The target is an acetyltransferase.

Target sequence: MSVGYEAVRKLTAVDLIDGFDCGEPALNLFLQRFALTNQKANSAQTYVCCQDGAVVAFYSLAVGSIDPLVAPARVLKGMARHPVPVMILARLAVDQHHQARGLGKAMLKDALMRTAQAADIAGIRCLLVHAKDDTARRWYEAWEFEPSPTDPYHLFLLLKDLKAMLSG

Starting minibinder sequence: MSPAEQEALARRLNKRYLQFVLALFQADSKEAERRVKRKFRGIFAVIQRAARRLPDNAELQEIHRKFREKMVAQ

Predicted structure:
């Protein structure tokens, strides 16, 4: 982690967000217009990394469920035929001027840690991510996420694997 | 080795592999990557020996294959 980056924490109303630009207009707009609203409504929680008070990276978490038919076999093993409870990593973005400095990795690790904490309170079978392209898919696969049998851009990390990673 | 013992061994070794994956991913330089690979060389050797000893255990073969791939990657 580069010098000058603050610890990842929940987004607040006083964080400086207007200058954030990750190169994806929809993600910029989400942070700038919707993240706090969704947070107040409890529909998603947004976590940020800041430098000098300005947000330079963020991700969002929400809970959900998925159809067993779209889940990998390892996710379904030992489960009844019901919607599978998941944590969803809805968005992960790094400001263009701060990319390629390890922030994406730091944000994902933080999401793994918070997913493990949430799983101590409620049933969560796995962490689900949506990869926007093949580069993102390969990046998540390197973290041992495994693809859905019906959509290779939907990837799952089983909670027990997530916990095993963090136990070292 | 019984099937139950093999399952327990594979689970233990897979946990060590996943610890290696996280450590490797957190490395922020080529030097840091080399230090992580060196730190886990003993564990890699254990996994390699287990896979050779139990050639019909698909889980151990897969753990070994994935670990080897990451150990040789640049």
């Amino acid at each position: 982690m580069s010098v000058g980056y603050e610890a990842v924490r929940k987004l607040t109303a006083v964080d400086l967000i207007d200058g954030f630009d990750c190169g994806e207009p929809a993600l910029n707009l989400f942070l700038q217009r919707f993240a706090l609203t969704n947070q107040k409504a409890n529909s998603a929680q947004t976590y940020v990394c800041c430098q000098d008070g300005a947000v330079v990276a963020f991700y969002s978490l929400a809970v959900g469920s998925i159809d067993p038919l779209v889940a990998p076999a390892r996710v379904l093993k030992g489960m009844a035929r019901h919607p599978v409870p998941v944590m969803i990593l809805a968005r992960l973005a790094v400001d263009q001027h701060h990319q390629a400095r390890g922030l994406g990795k730091a944000m994902l690790k933080d999401a793994l840690m918070r997913t493990a904490q949430a799983a101590d309170i409620a049933g969560i079978r796995c962490l689900l991510v949506h990869a926007k392209d093949d580069t993102a898919r390969r990046w998540y696969e390197a973290w041992e996420f495994e693809p859905s049998p019906t959509d290779p851009y939907h990837l799952f990390l089983l909670l027990k694997d997530l916990k095993a990673m963090l136990s070292g | 080795m019984s099937p139950a013992e093999q399952e327990a061994l594979a689970r233990r070794l897979n946990k060590r592999y996943l610890q290696f994956v996280l450590a490797l991913f957190q490395a922020d330089s080529k030097e840091a990557e080399r230090r992580v690979k060196r730190k886990f060389r003993g564990i890699f050797a254990v996994i390699q020996r287990a896979a050779r000893r139990l050639p019909d255990n698909a889980e151990l073969q897969e753990i070994h294959r994935k670990f080897r791939e990451k150990m040789v990657a640049q």

Every structure and binding outcome here is predicted from computer models, not measured.

## Round 1: Tyr17Arg

Q: The binder's Tyr17 lies against the target's Glu144 and hydrogen-bonds to it. What does Tyr17Arg do?

A: Predicted affinity is about the same, so the starting design stays. Arg17 forms a salt bridge with Glu144, but the binder's Lys70 loses its own, and the gain and loss may cancel.

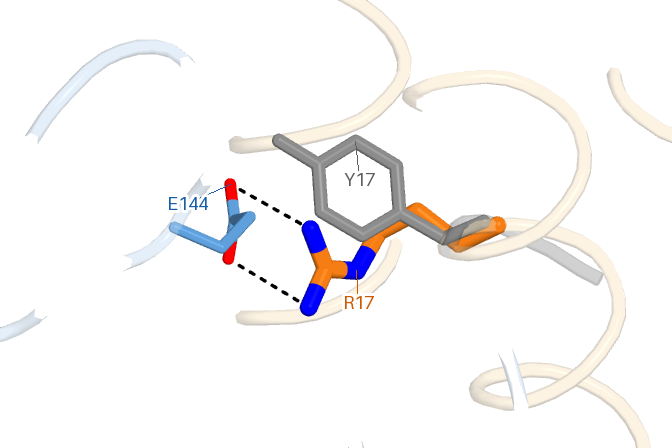
Tyr17Arg beside target Glu144, with the old side chain in gray, the new one in orange and the target in blue. Dashes in these pictures mark polar contacts in a single prediction; some don't hold up in repeat predictions, and the text doesn't count them.

## Round 2: Gln19Glu and Phe25Leu

Q: Binder Gln19 hydrogen-bonds to target Ser167 and touches Gly168. Binder Phe25 rests on target Ala142 and Trp143, with a backbone hydrogen bond to Lys105. How do Gln19Glu and Phe25Leu fare together?

A: The pair is predicted to weaken binding greatly and is dropped. The model cannot place the binder reliably, so contacts cannot show which replacement is responsible.

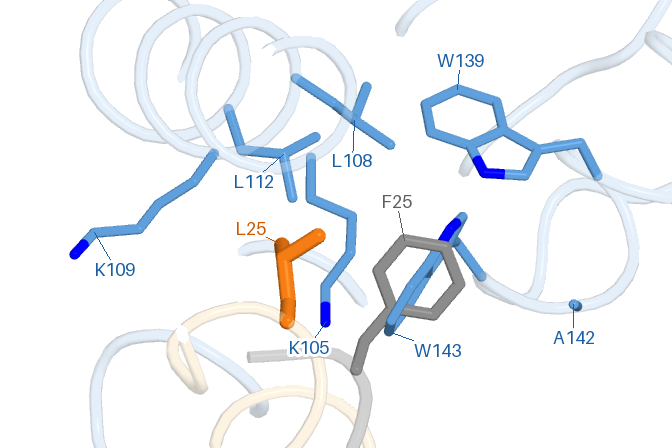
Phe25Leu among target residues including Lys105, Ala142 and Trp143.

## Round 3: Leu18Phe and Lys70Asn

Q: Leu18, on the binder's first helix, nestles among target Glu144, Asp161, Ala164 and Met165. Lys70, on its third helix, forms a salt bridge with Glu144. What follows from Leu18Phe plus Lys70Asn?

A: The combination is computed to be unfavorable and is not kept. No dependable binding arrangement emerges. Crowding by the ring, loss of the positive charge, or both could be the cause.

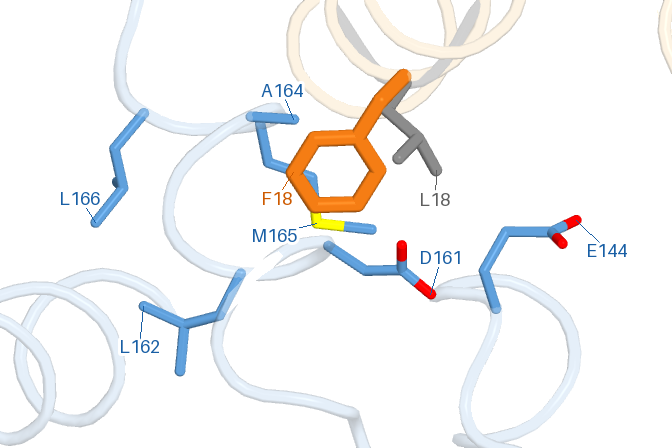
Leu18Phe overlaid on the earlier design's pose, near target Glu144, Asp161, Ala164 and Met165.

## Round 4: Val21Leu

Q: The binder's Val21 sits against target Glu144. What is the effect of one more carbon, with Val21Leu?

A: Predicted affinity falls sharply, and valine stays. The variant's position on the target is uncertain, but this spot may have little room for a longer side chain.

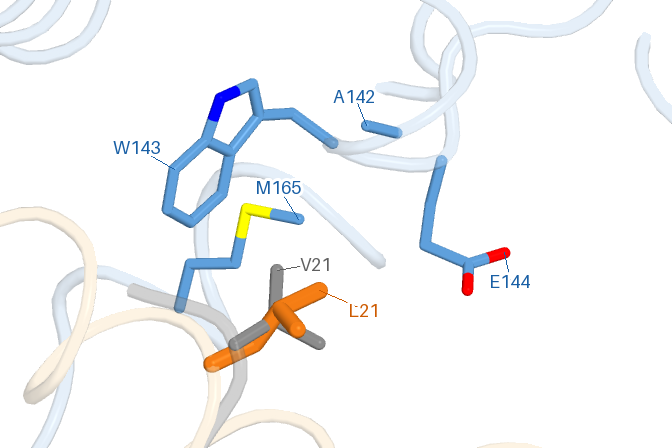
Val21Leu with target Ala142, Trp143, Glu144 and Met165.

## Round 5: Phe25Leu

Q: Binder Phe25 contacts target Ala142 and Trp143 and makes a backbone hydrogen bond to Lys105. What does Phe25Leu do alone?

A: It is expected to enhance affinity greatly, giving a new best design so far. Leu25 settles against target Lys105, Leu108, Lys109 and Trp143, and probably fits between these helices better than a flat ring.

Binder Val21 and Leu24 also gain contact with Trp143, and Leu24 makes a backbone hydrogen bond to Lys105. Meanwhile, binder Lys15 and Leu22 lose their packing against target Ala164 and Trp143, respectively. The result points to Gln19Glu as the liability in round 2, at least in that pairing.

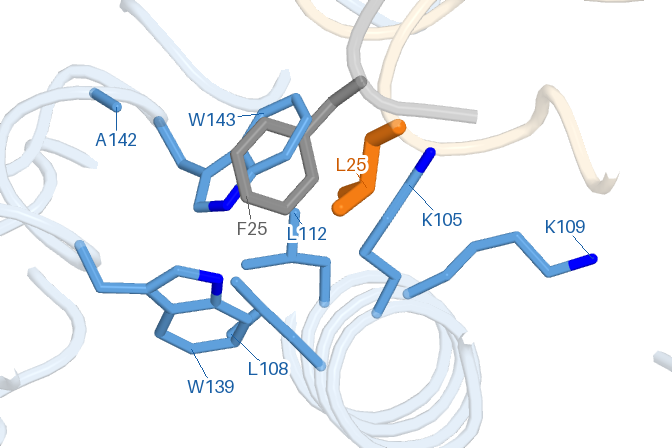
Phe25Leu with target residues including Lys105, Leu108, Lys109 and Trp143.

## Round 6: Leu25Glu

Q: The binder's Leu25 now touches target Lys105, Leu108, Lys109 and Trp143. How does Leu25Glu compare?

A: The predicted effect is strongly negative, so leucine is retained. There is no trustworthy model of the complex. Despite the nearby lysines, the site probably needs nonpolar packing, and burying a charge is costly.

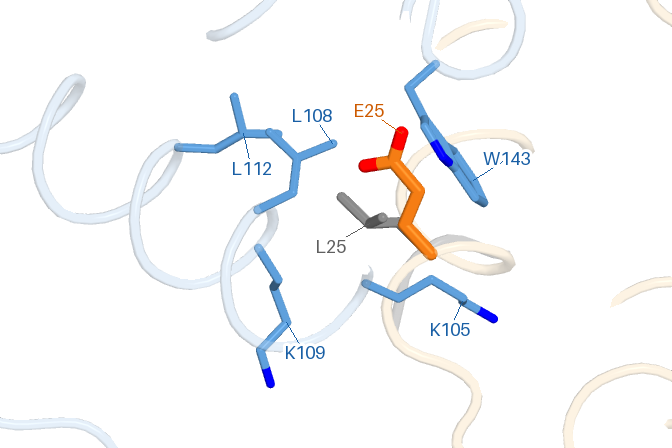
Leu25Glu overlaid on the earlier design's pose, with target Lys105, Leu108, Lys109, Leu112 and Trp143.

## Round 7: Leu22Phe

Q: Binder Leu22 leans on target Met165 and Leu166. What happens with Leu22Phe?

A: Predicted affinity rises, and this becomes the best design so far. Phe22 keeps those contacts and also reaches target Lys109 and Leu112. The larger ring appears to span a hydrophobic patch that leucine only partly covers.

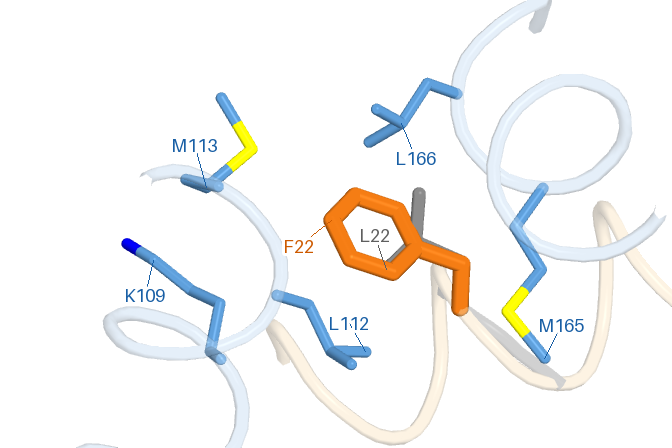
Leu22Phe with target Lys109, Leu112, Met113, Met165 and Leu166.

## Round 8: Leu18Asp and Leu25Asp

Q: Binder Leu18 meets target Glu144, Asp161, Ala164 and Met165, while binder Leu25 meets target Lys105, Leu108, Lys109, Leu112 and Trp143. What comes of Leu18Asp with Leu25Asp?

A: These replacements are expected to reduce affinity severely, and both leucines stay. The binder finds no well-defined pose. Both changes remove nonpolar surface, and target Glu144 and Asp161 may repel Asp18, but the effects cannot be separated.

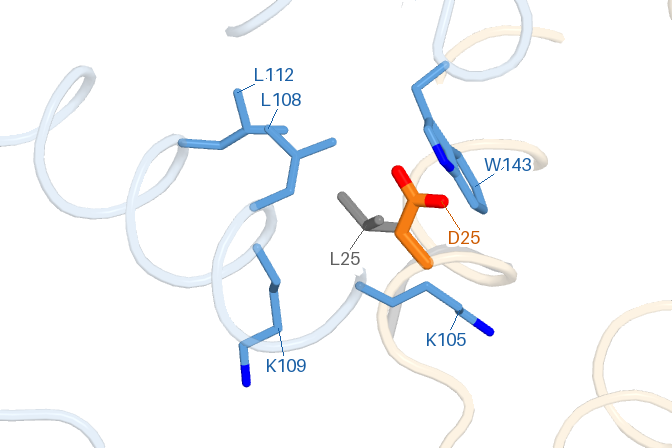
Leu25Asp overlaid on the earlier design's pose, with target Lys105, Leu108, Lys109, Leu112 and Trp143.

## Round 9: Asp28His

Q: Asp28, in a binder loop, hydrogen-bonds to the backbone of target Met1. What does Asp28His do?

A: Predicted binding is essentially unchanged, and aspartate remains. His28 only grazes Met1, which suggests that the hydrogen bond contributes little.

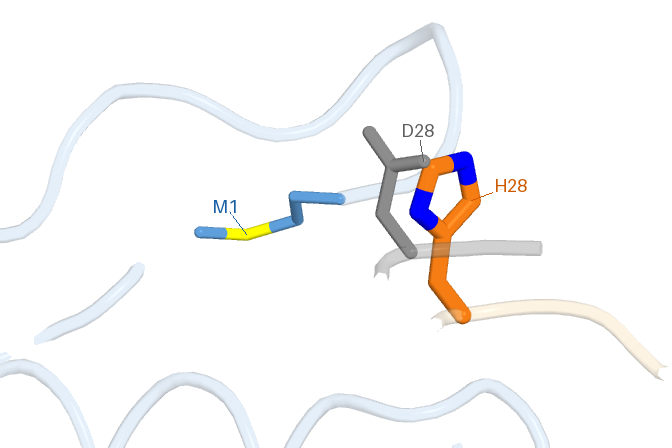
Asp28His beside target Met1.

## Round 10: Lys15Thr and Tyr17Arg

Q: Binder Lys15 brushes target Ala164 and Ser167, and binder Tyr17 still touches and hydrogen-bonds to target Glu144. How do Lys15Thr and Tyr17Arg fare together?

A: The pair is predicted to strengthen binding, and both join the best design so far. Thr15 makes the same faint contacts as lysine, while Arg17 forms a salt bridge with Glu144. Binder Gln19 gains a hydrogen bond to the backbone of Ser167 and loses contact with target Gly168, and binder Lys66 no longer rests against Glu144.

Tyr17Arg alone is neutral in round 1, so Thr15 may matter. The surrounding design has changed, however, and neither replacement can take sole credit.

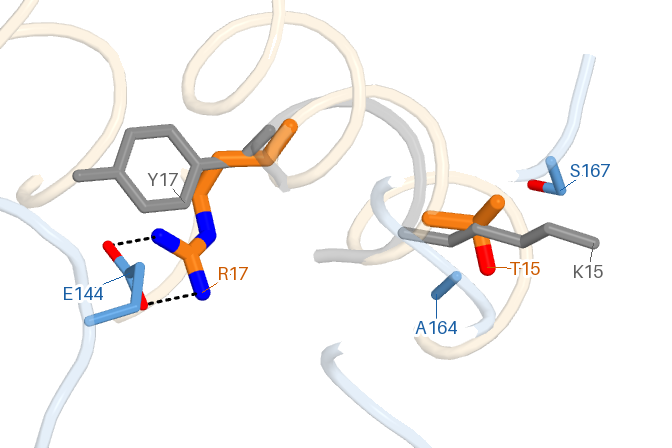
Tyr17Arg and Lys15Thr with target Glu144, Ala164 and Ser167.

## Round 11: Val21Met

Q: The binder's Val21 now lies against target Trp143 and Glu144. What about Val21Met?

A: The replacement is computed to be unfavorable and is set aside. Met21 touches the same residues, so contacts do not explain the drop. Together with Val21Leu, it suggests a preference for a compact side chain.

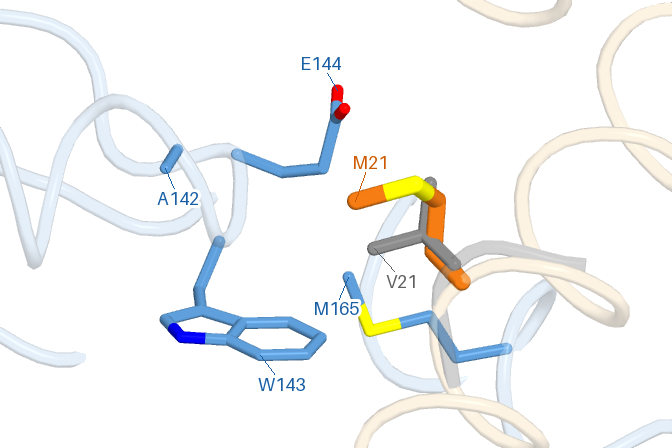
Val21Met with target Ala142, Trp143, Glu144 and Met165.

## Round 12: Asp56Glu

Q: Asp56 sits in a binder loop, with no lasting target contact. What is the effect of Asp56Glu?

A: The predicted effect is neutral, and the replacement is not adopted. Glu56 makes no consistent contact either, as one might expect of a similar residue away from the interface.

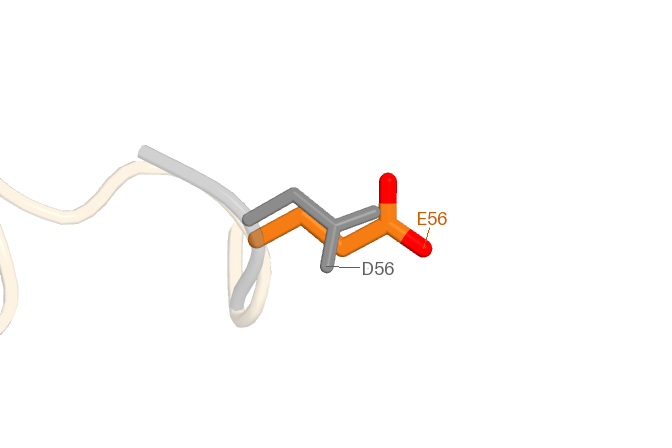
Asp56Glu, with no target residue close enough to draw.

## Round 13: Thr15Ile

Q: Binder Thr15 only skims target Ala164 and Ser167. How does Thr15Ile compare?

A: Predicted affinity holds about level, so threonine stays. Ile15 packs against Ala164, while binder Gln19 trades its hydrogen bond to the Ser167 backbone for contact with target Gly168. These changes may offset each other.

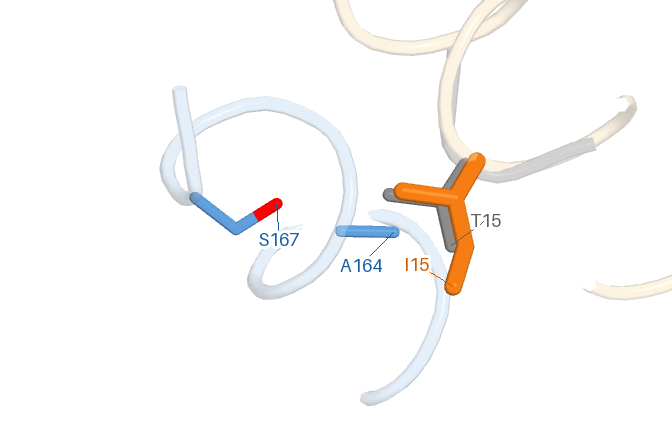
Thr15Ile with target Ala164 and Ser167.

## Round 14: Thr15Leu

Q: Starting again from binder Thr15 and its light contact with target Ala164 and Ser167, what does Thr15Leu do?

A: It is expected to reduce affinity and is discarded. Leu15 rests on Ala164, and binder Gln19 makes the same trade as with isoleucine, so contacts do not distinguish the two variants. Shape might: threonine and isoleucine branch next to the backbone, whereas leucine branches farther out.

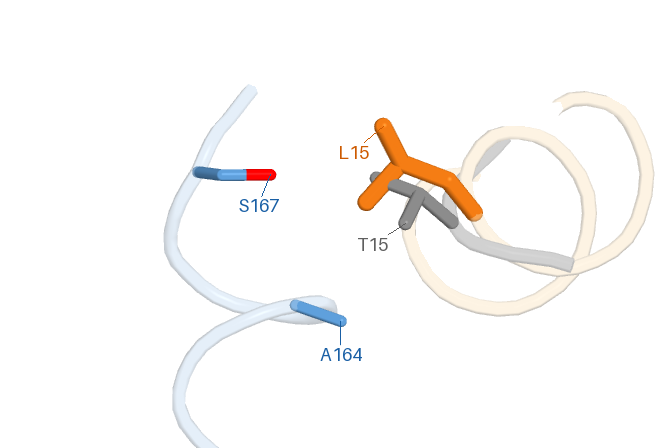
Thr15Leu with target Ala164 and Ser167.

## Round 15: Leu25Trp

Q: Binder Leu25 sits among target Lys105, Leu108, Lys109 and Trp143. What happens with Leu25Trp?

A: Predicted affinity falls steeply, and leucine is kept. Trp25 retains those neighbors, adds target Leu112 and makes a backbone hydrogen bond to Lys105, while binder Gln26 gains a hydrogen bond to Lys109. But binder Phe22 loses Leu112, and binder Leu24 loses its Trp143 contact and its backbone hydrogen bond to Lys105. The bulky ring seems to gain contacts at its neighbors' expense.

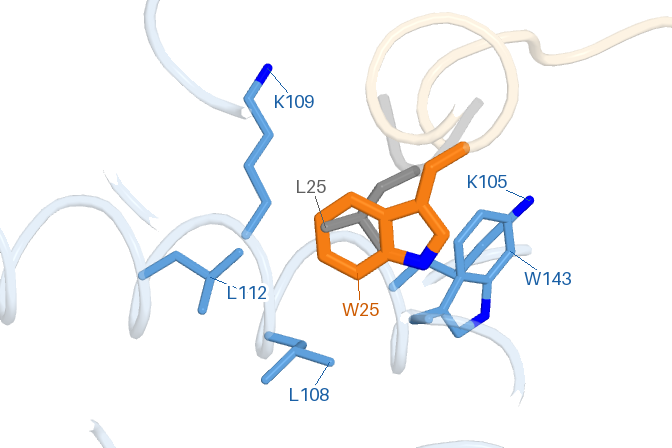
Leu25Trp with target Lys105, Leu108, Lys109, Leu112 and Trp143.

## What the target wants

The best design overall comes from round 10 and carries Lys15Thr, Tyr17Arg, Leu22Phe and Phe25Leu. Its predicted binding is far stronger than that of the starting design.

Final sequence: MSPAEQEALARRLNTRRLQFVFALLQADSKEAERRVKRKFRGIFAVIQRAARRLPDNAELQEIHRKFREKMVAQ

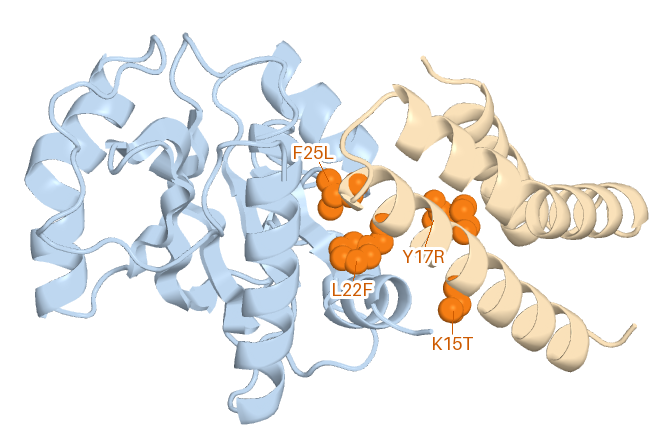
The final complex, with the target in pale blue, the binder in pale orange and side chains that differ from the start as orange spheres.

The predictions favor a hydrophobic face on the binder's first helix, with each side chain sized to its site. Position 25 does best with leucine, against target Lys105, Leu108, Lys109 and Trp143. Position 22 suits the larger phenylalanine, which stretches from target Lys109, Leu112 and Met113 to Met165 and Leu166. Position 21 prefers compact valine. Binder Leu18 completes this face, although it is only ever replaced alongside another residue.

Polar contacts surround that core. Binder Arg17 pairs with target Glu144 and is favored in combination with binder Thr15, while binder Gln19 hydrogen-bonds to target Ser167. The binder's Leu24 and Ala27 make backbone hydrogen bonds to target Lys105, and its Lys70 bonds to the backbone of target Ala142.

On the binder, the predictions argue against aromatic or acidic residues at position 25, longer side chains at 21, leucine at 15 and probably glutamate at 19.